Side-chain changes in a minibinder against HD_1828

The target is the UPF0125 protein HD_1828 from Haemophilus ducreyi, or possibly one domain of it: MVSESSQIVVEIIYAYPDQYFLKKISLDQPTTIQNVILQSGILAKYTEIDLRINKVGIFSRPAKLTDYVAHGDRIEIYRPLVADPKEIRRKRAAEQAQKA

The starting design is an 89-residue helical minibinder: QAIKEALKELKELVKEYKKNKKLKKKLLKIIKKLIKKLAEKDTKAVKKYFKKFQKEFKEVEEKSGKLSDSEKAILKFADNIFFLFEQQQ

Predicted starting complex, target first:
């Protein structure tokens, strides 16, 4: 059933109010959180994700994008911890105005 | 490797973009350069072409006042790839 090789299986999850993204990914070499995220296709599917804003973690503990994953890990991309989503939009608008 | 595969996904996303053929052509050229320079491990050139990619959208936004939803999606995906590329440096 499970391969005898050193295959690492992880999950990646992104939750939002009425549904969530959950995907299992099989890895055959040491892989960082950021490379799992890149391989998952989640960034192309959920373009509202901004990795400068959305923090990541493993088992509800903060983690770095450069950390390696272990078999059985669940990588979590958190929604921003802000009281008002409008604050996020104001920051992006100000950033665009400065560059314009 | 993972950055290269993400750039291929970005290319496919841009291929589906239809509103501005000039922008589409420019973006596809830049993605081709990104993939080539990434394979050559030319970090400075990769950064340069990511910034050129971003600049194309800045120019469109300056001219039109806003980006379309498809343009915002393309730019955000590219920005995430660039951010992760920089994390690996």
């Amino acid at each position: 059933m499970v391969s005898e090789s050193s295959q690492i299986v992880v999950e990646i999850i992104y939750a939002y109010p009425d549904q969530y993204f959950l995907k299992k990914i099989s890895l055959d070499q040491p892989t960082t959180i950021q490379n799992v995220i890149l391989q998952s296709g989640i960034l192309a599917k959920y373009t509202e994700i901004d990795l400068r804003i959305n923090k990541v973690g493993i088992f509800s503990r903060p983690a770095k994008l450069t950390d390696y994953v272990a078999h059985g890990d669940r990588i979590e991309i958190y929604r921003p911890l802000v009281a008002d989503p409008k604050e996020i939009r104001r920051k992006r608008a100000a950033e665009q105005a400065q560059k314009a | 490797q993972a950055i290269k595969e993400a750039l291929k996904e970005l290319k496919e996303l841009v291929k589906e973009y239809k509103k501005n053929k000039k922008l589409k052509k420019k973006l596809l050229k830049i993605i081709k350069k990104l993939i080539k320079k990434l394979a050559e491990k030319d970090t400075k050139a990769v950064k340069k072409y990511f910034k050129k990619f971003q600049k194309e959208f800045k120019e469109v936004e300056e001219k039109s006042g806003k980006l379309s939803d498809s343009e915002k999606a393309i730019l955000k995906f590219a920005d995430n790839i660039f951010f992760l590329f920089e994390q690996q440096q």

The site on the target combines helical residues, including Gln34, Asn35, Leu38, Gln39, Leu43 and Ala44, with a loop carrying Thr47, Ile49, Asp50, Leu51 and Arg52. Its leucines offer nonpolar surface among amides and charges. The binder meets it with the start of helix 1 and one face of helix 4.

All structures and outcomes here come from computer prediction, and none is measured. Each candidate is made from, and compared with, the best design so far, called the baseline. Changes are always in the binder.

Candidate 1. Ala73Met is computed to be unfavorable. In the baseline, this helix 4 alanine rests against the target's Thr47, whereas with methionine the model cannot place the binder reliably. A methyl group suits a close approach between two surfaces, and a long side chain may find too little room. Ala73 stays.

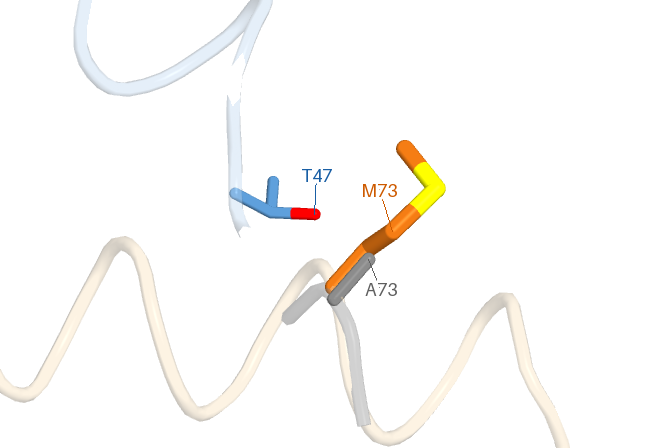
Ala73Met beside the target's Thr47, with the old side chain in gray, the new one in orange and target residues in blue. Each close-up shows one of several predicted models, with close polar atoms joined by dashes; only those that persist from model to model count as bonds in the text.

Candidate 2. With Leu84Tyr, predicted affinity falls. Leu84, on helix 4, lies against the target's Gln34, Leu38 and Leu51, and the tyrosine version has no dependable docked structure. A rigid ring tipped with a hydroxyl is plausibly too large for this mostly nonpolar spot. The baseline is unchanged.

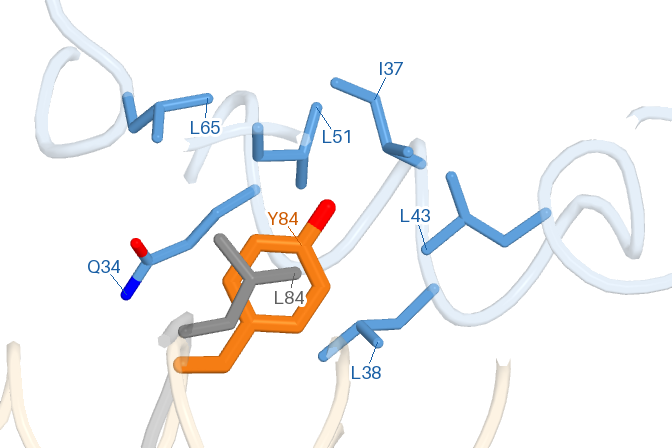
Leu84Tyr among the target's Gln34, Leu38, Leu43 and Leu51.

Candidate 3. Phe83Leu makes the design less likely to bind, by the model. The phenylalanine, also on helix 4, covers the target's Leu51 and Arg52; with leucine, the binder's position becomes uncertain. An aromatic face can pack against both a leucine and the flat end of an arginine, so nonpolar character alone may be insufficient here. Phe83 is retained.

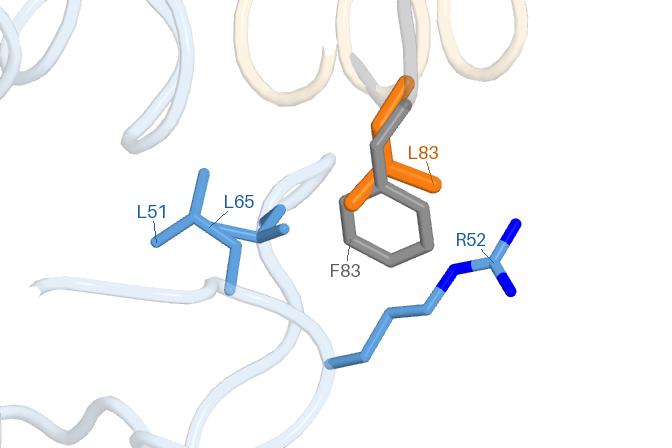
Phe83Leu near the target's Leu51, Arg52 and Leu65.

Candidate 4. Ile3Val leaves predicted affinity about where it was. Ile3, near the start of helix 1, packs against the target's Leu38, which valine, one carbon shorter, only grazes. That contact seems to contribute little. With nothing gained, the baseline keeps isoleucine.

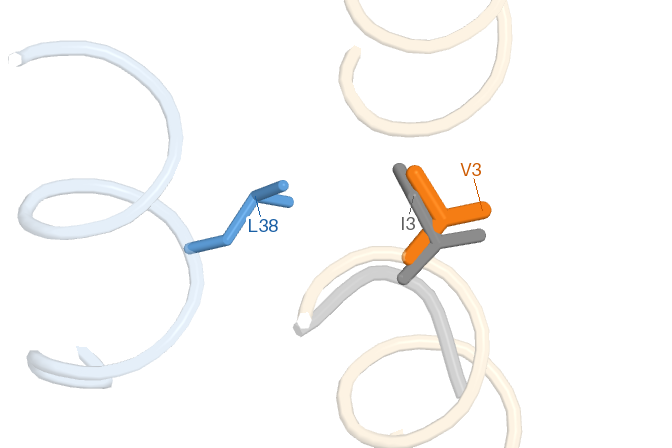
Ile3Val next to the target's Leu38.

Candidate 5. Phe83Lys ranks lower. The ring that lay over the target's Leu51 and Arg52 is gone, and no reliable complex emerges. Lysine lacks a broad flat surface, as leucine does, and would also bring a positive charge close to Arg52. The change is dropped.

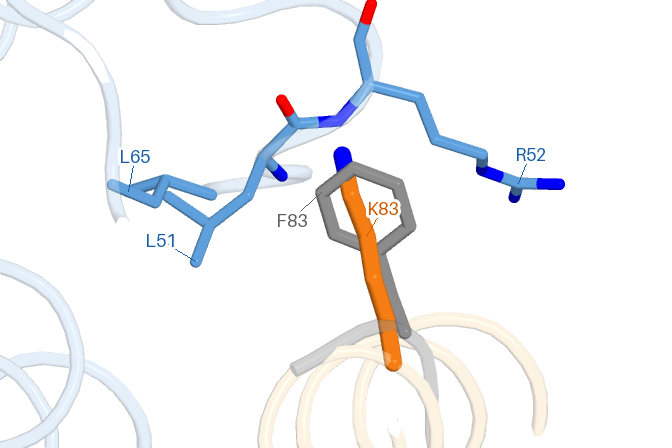
Phe83Lys with the target's Leu51, Arg52 and Leu65.

Candidate 6. Asn80Leu and Phe83Ile together decrease predicted affinity. Asn80, on helix 4, touches the target's Leu43 and Leu51 and hydrogen bonds to the backbone of Ile49 and Leu51. Leucine is similar in size, but its side chain cannot make those bonds, and isoleucine removes the ring at 83. The model finds no convincing arrangement for the pair, and either change could be responsible. Neither is kept.

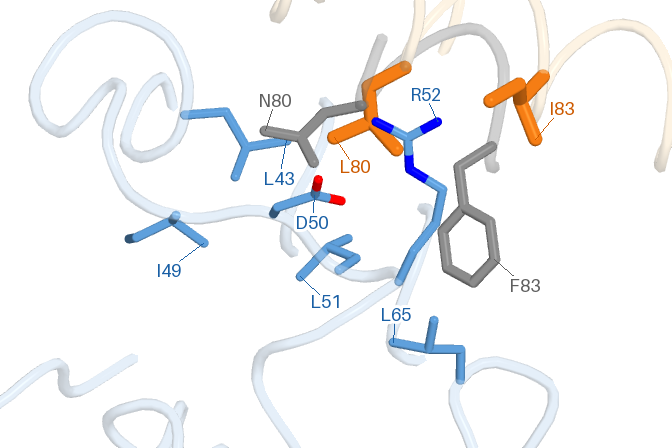
Asn80Leu and Phe83Ile near the target's Leu43, Ile49, Leu51 and Arg52.

Candidate 7. Combining Lys76Leu with Phe83Pro is unfavorable in the calculation. The baseline's Lys76, on helix 4, lies along the target's Thr47 and Asp50 and forms a salt bridge with the latter. Leucine cannot pair with that charge, while proline both removes the ring at 83 and tends to distort a helix. Docking becomes unreliable, with no way to divide the blame, and the baseline stands.

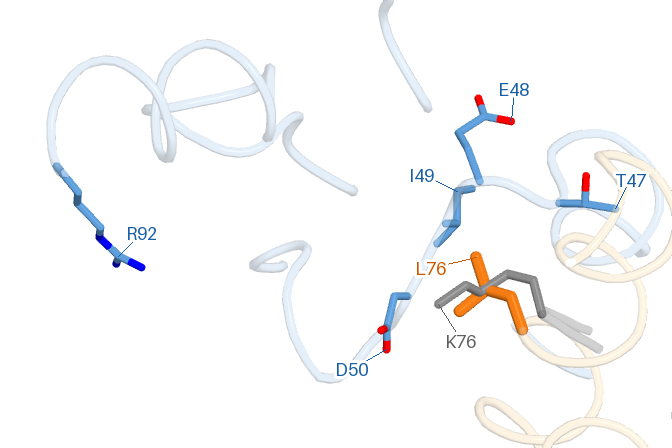
Lys76Leu beside the target's Thr47, Glu48, Ile49 and Asp50.

Candidate 8. Predicted affinity decreases with Phe77Trp. Phe77 extends from helix 4 onto the target's Leu43 and Ala44, but the tryptophan version does not settle into a credible complex. The larger double ring may simply crowd this part of the interface. It is not carried forward.

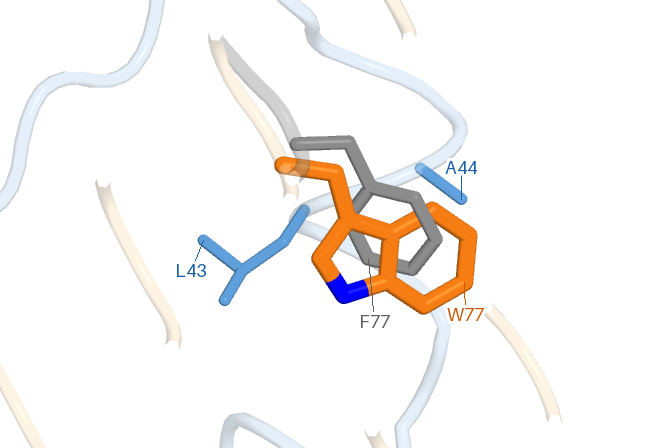
Phe77Trp by the target's Leu43 and Ala44.

Candidate 9. Gln87Asn is computed to be roughly neutral. Near the end of helix 4, glutamine only brushes the target's Gln34 and Thr66, while the shorter asparagine hydrogen bonds to Gln34. The binder's Gln88 and the backbone of its Leu84 also gain bonds to Gln34. However, Gln88 loses its bond to the target's Asn35, and the binder's Glu86 loses its salt bridge with the target's Arg52. These gains and losses may cancel, or may all count for little. Gln87 remains.

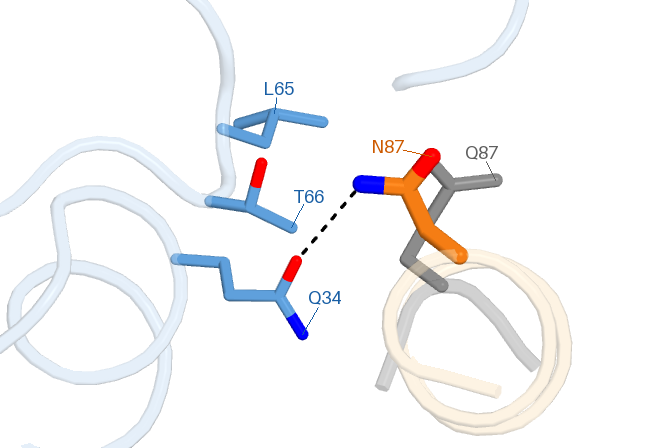
Gln87Asn with the target's Gln34, Leu65 and Thr66.

Candidate 10. Glu62Met with Asp79Thr ranks about level with the baseline. Position 62, on helix 3, has no consistent contact with the target as either residue, and position 79, on helix 4, only skims the target's Arg52 before and after. The salt bridge from the binder's Glu86 to Arg52 disappears again without evident cost, suggesting that it is dispensable. Neither change is adopted.

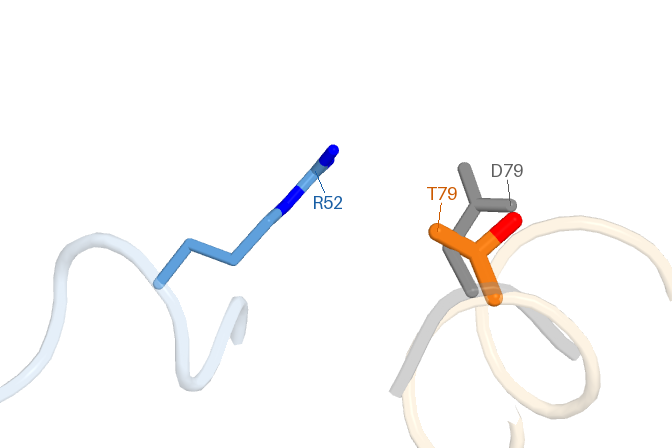
Asp79Thr near the target's Arg52.

Candidate 11. The pairing of Ile3Lys and Asp79Tyr is less likely to bind, according to the model. Lysine puts a charge where isoleucine met the target's Leu38, and tyrosine puts a large ring where aspartate hardly reached Arg52. No trustworthy placement results. Valine at 3 and threonine at 79 were tolerated, so the new charge or the new bulk may be at fault, but their effects are not separated. Both are discarded.

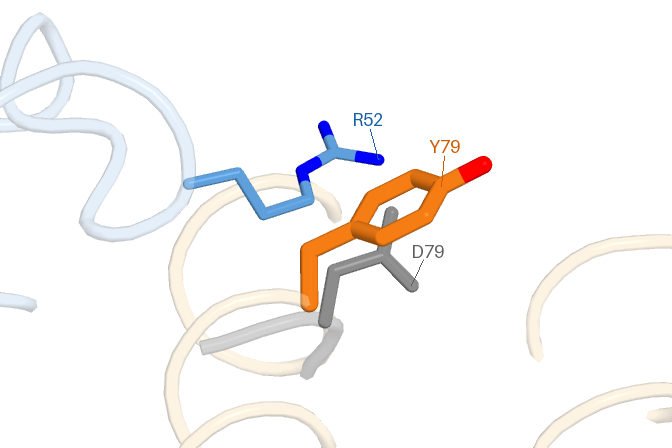
Asp79Tyr beside the target's Arg52.

Candidate 12. Predicted affinity drops when Phe83Asp is combined with Gln87Thr. Aspartate might in principle pair with the target's Arg52, but it gives up the ring's packing on that residue and Leu51, and the modelled complex is too uncertain to show any such pairing. Gln87 had only marginal contacts to lose. The earlier single changes make position 83 the likelier cause, though threonine is untested alone. The starting design is still the baseline.

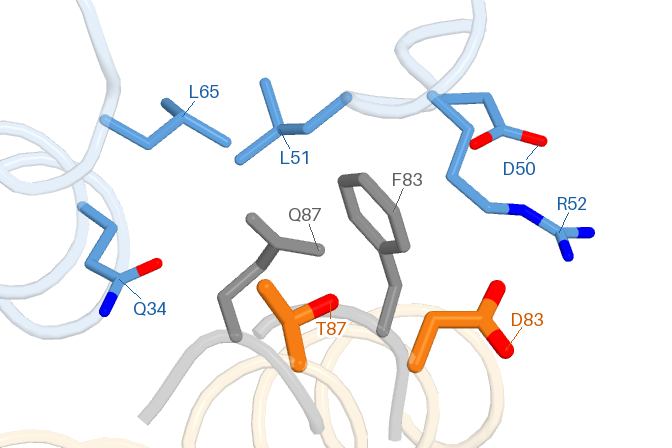
Phe83Asp and Gln87Thr with the target's Gln34, Leu51, Arg52 and Leu65.

Candidate 13. With Ala2Ser and Leu84Val, predicted affinity rises sharply. Ala2, at the start of helix 1, packed against the target's Asn35 and Leu38. Serine stays against Asn35 and adds hydrogen bonds to its backbone and to Gln39, gaining polar contacts with very little extra bulk. Val84 still meets the target's Gln34 and Leu38 but no longer reaches Leu51, and the binder's Ile3 stops packing on Leu38. The new bonds may anchor helix 1, and the smaller valine may let helix 4 seat more comfortably, but neither change can be credited alone. Both enter the baseline.

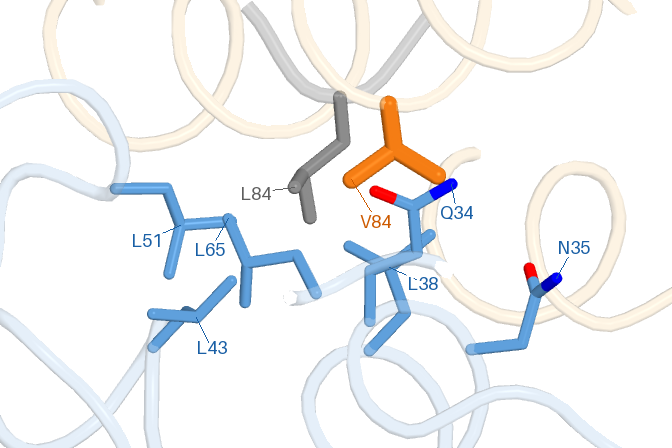
Leu84Val among the target's Gln34, Asn35, Leu38 and Leu51.

Candidate 14. Ser2Trp ranks lower than the baseline. Tryptophan spreads over the target's Asn35, Leu38 and Gln39 and still hydrogen bonds to Gln39, but serine's bond to the Asn35 backbone is lost. Broader packing apparently does not make up for the close polar fit of a small side chain. Ser2 stays.

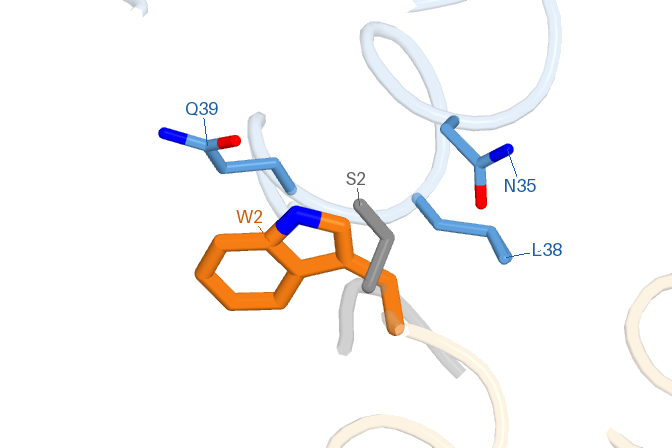
Ser2Trp against the target's Asn35, Leu38 and Gln39.

Candidate 15. Glu5Ile increases predicted affinity. The glutamate, on helix 1, has no lasting contact with the target, whereas isoleucine packs against the target's Gln39. Although glutamine ends in a polar group, its methylene stem offers surface for a nonpolar neighbor, which may explain the gain. This change is tested alone, so the credit is its own, and Ile5 joins the baseline.

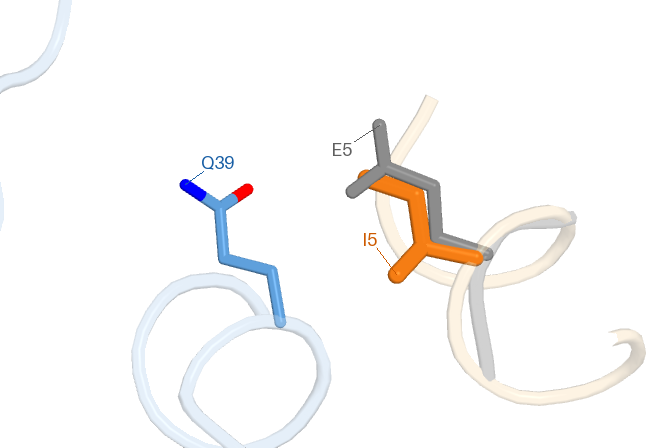
Glu5Ile by the target's Gln39, with the previous binder laid onto the new pose.

Candidate 16. Ala6Arg together with Val84Tyr is computed to be strongly unfavorable. In the baseline, Ala6 on helix 1 and Val84 on helix 4 both touch the target's Leu38, and Val84 also meets Gln34. With large side chains at both positions, the model no longer docks the binder with confidence, plausibly because of crowding around Leu38. Tyrosine at 84 was already unfavorable alone, so arginine's share is unknown. Both changes are set aside.

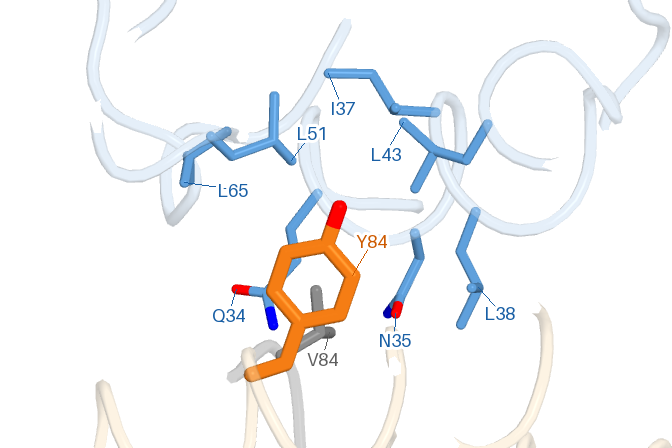
Val84Tyr near the target's Gln34, Leu38, Leu43 and Leu51.

Candidate 17. Ser2Gln plus Gln88Tyr ranks far lower. Glutamine at 2 still packs on the target's Asn35 and bonds to Gln39, but it lacks the bond to the Asn35 backbone and the touch on Leu38 that serine makes in the current baseline. At the end of helix 4, Tyr88 keeps a hydrogen bond to the target's Asn35 and adds another to Thr32, while the binder's Gln87 now packs on the target's Gln34. The missing backbone bond echoes the tryptophan result, but the contacts do not account for so large a fall, and the pair is not separated. The baseline holds.

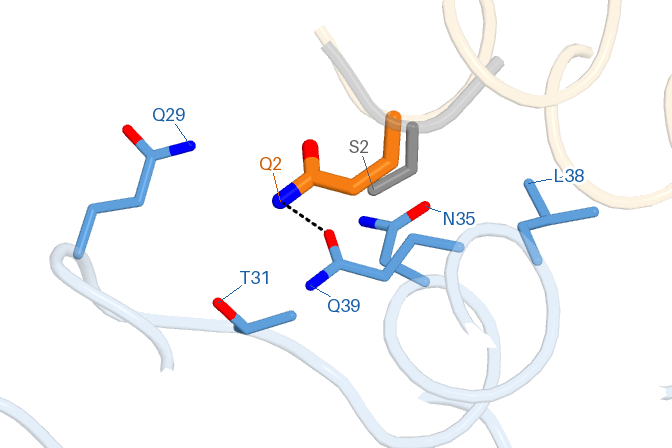
Ser2Gln with the target's Asn35, Leu38 and Gln39.

Candidate 18. Glu9Asp and Phe77Val make the design more likely to bind, by the model. Position 9, on helix 1, stays at the fringe of the target's Leu38, Gly41 and Ala44 as either acid. Valine at 77 gives up the ring's contacts with the target's Leu43 and Ala44 and rests on Thr47 instead. Given the tryptophan result, less bulk here may allow a better fit, although a contribution from Asp9 cannot be excluded. Both changes are kept.

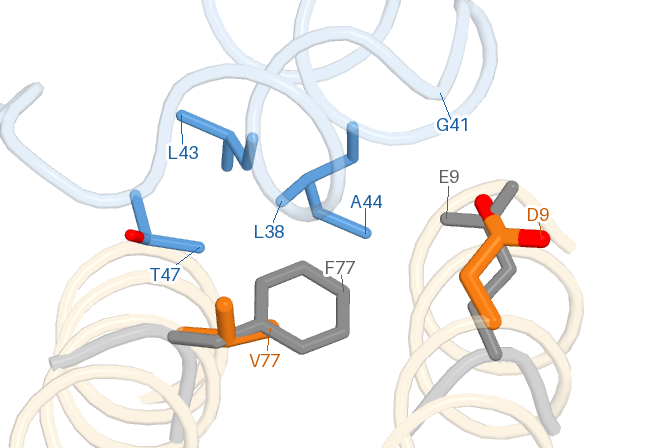
Phe77Val and Glu9Asp near the target's Leu38, Gly41, Leu43, Ala44 and Thr47.

Candidate 18 is the best design overall, carrying Ala2Ser, Glu5Ile, Glu9Asp, Phe77Val and Leu84Val. Its predicted affinity is far above that of the start, and its interface is modelled with confidence.

The final sequence is: QSIKIALKDLKELVKEYKKNKKLKKKLLKIIKKLIKKLAEKDTKAVKKYFKKFQKEFKEVEEKSGKLSDSEKAILKVADNIFFVFEQQQ

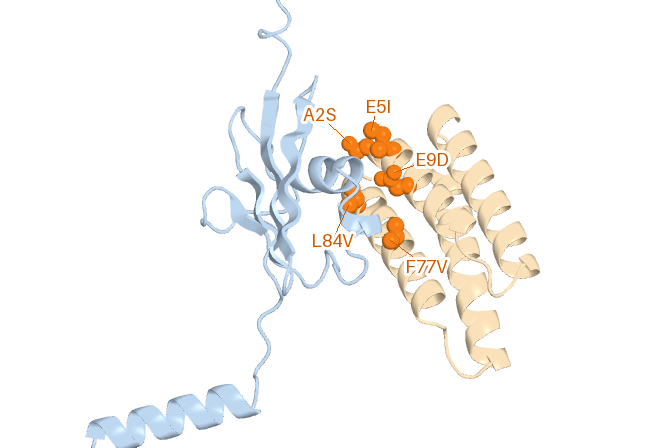
The whole final complex, with the target in pale blue, the binder in pale orange and the side chains that differ from the start as orange spheres.

Against this target, the predictions favor compact side chains around a few specific anchors. On binder helix 1, they favor a small hydrogen-bonding residue at 2, where serine reaches the target's Asn35 backbone and Gln39, and a nonpolar residue at 5, where isoleucine packs on Gln39. The binder's Ile3 and Ala6 lie against the target's Leu38, with valine tolerated at 3.

On helix 4, the favored design has small nonpolar residues at 73 and 77 against the target's Thr47, and at 84 against Gln34 and Leu38, though both valines arrived alongside other changes. The predictions support an aromatic ring at 83, over the target's Leu51 and Arg52, since every replacement tried there ranks lower, alone or in a pair. The binder also retains a positive Lys76 for the target's Asp50, an amide at Asn80 for the backbone of Ile49 and Leu51, and a polar Gln88 for Asn35, but none of these is changed in isolation.

The predictions disfavor added bulk at binder positions 2, 73, 77 and 84, and loss of the ring at 83. They show little to gain from rearranging polar contacts around the target's Gln34 or preserving the salt bridge to its Arg52.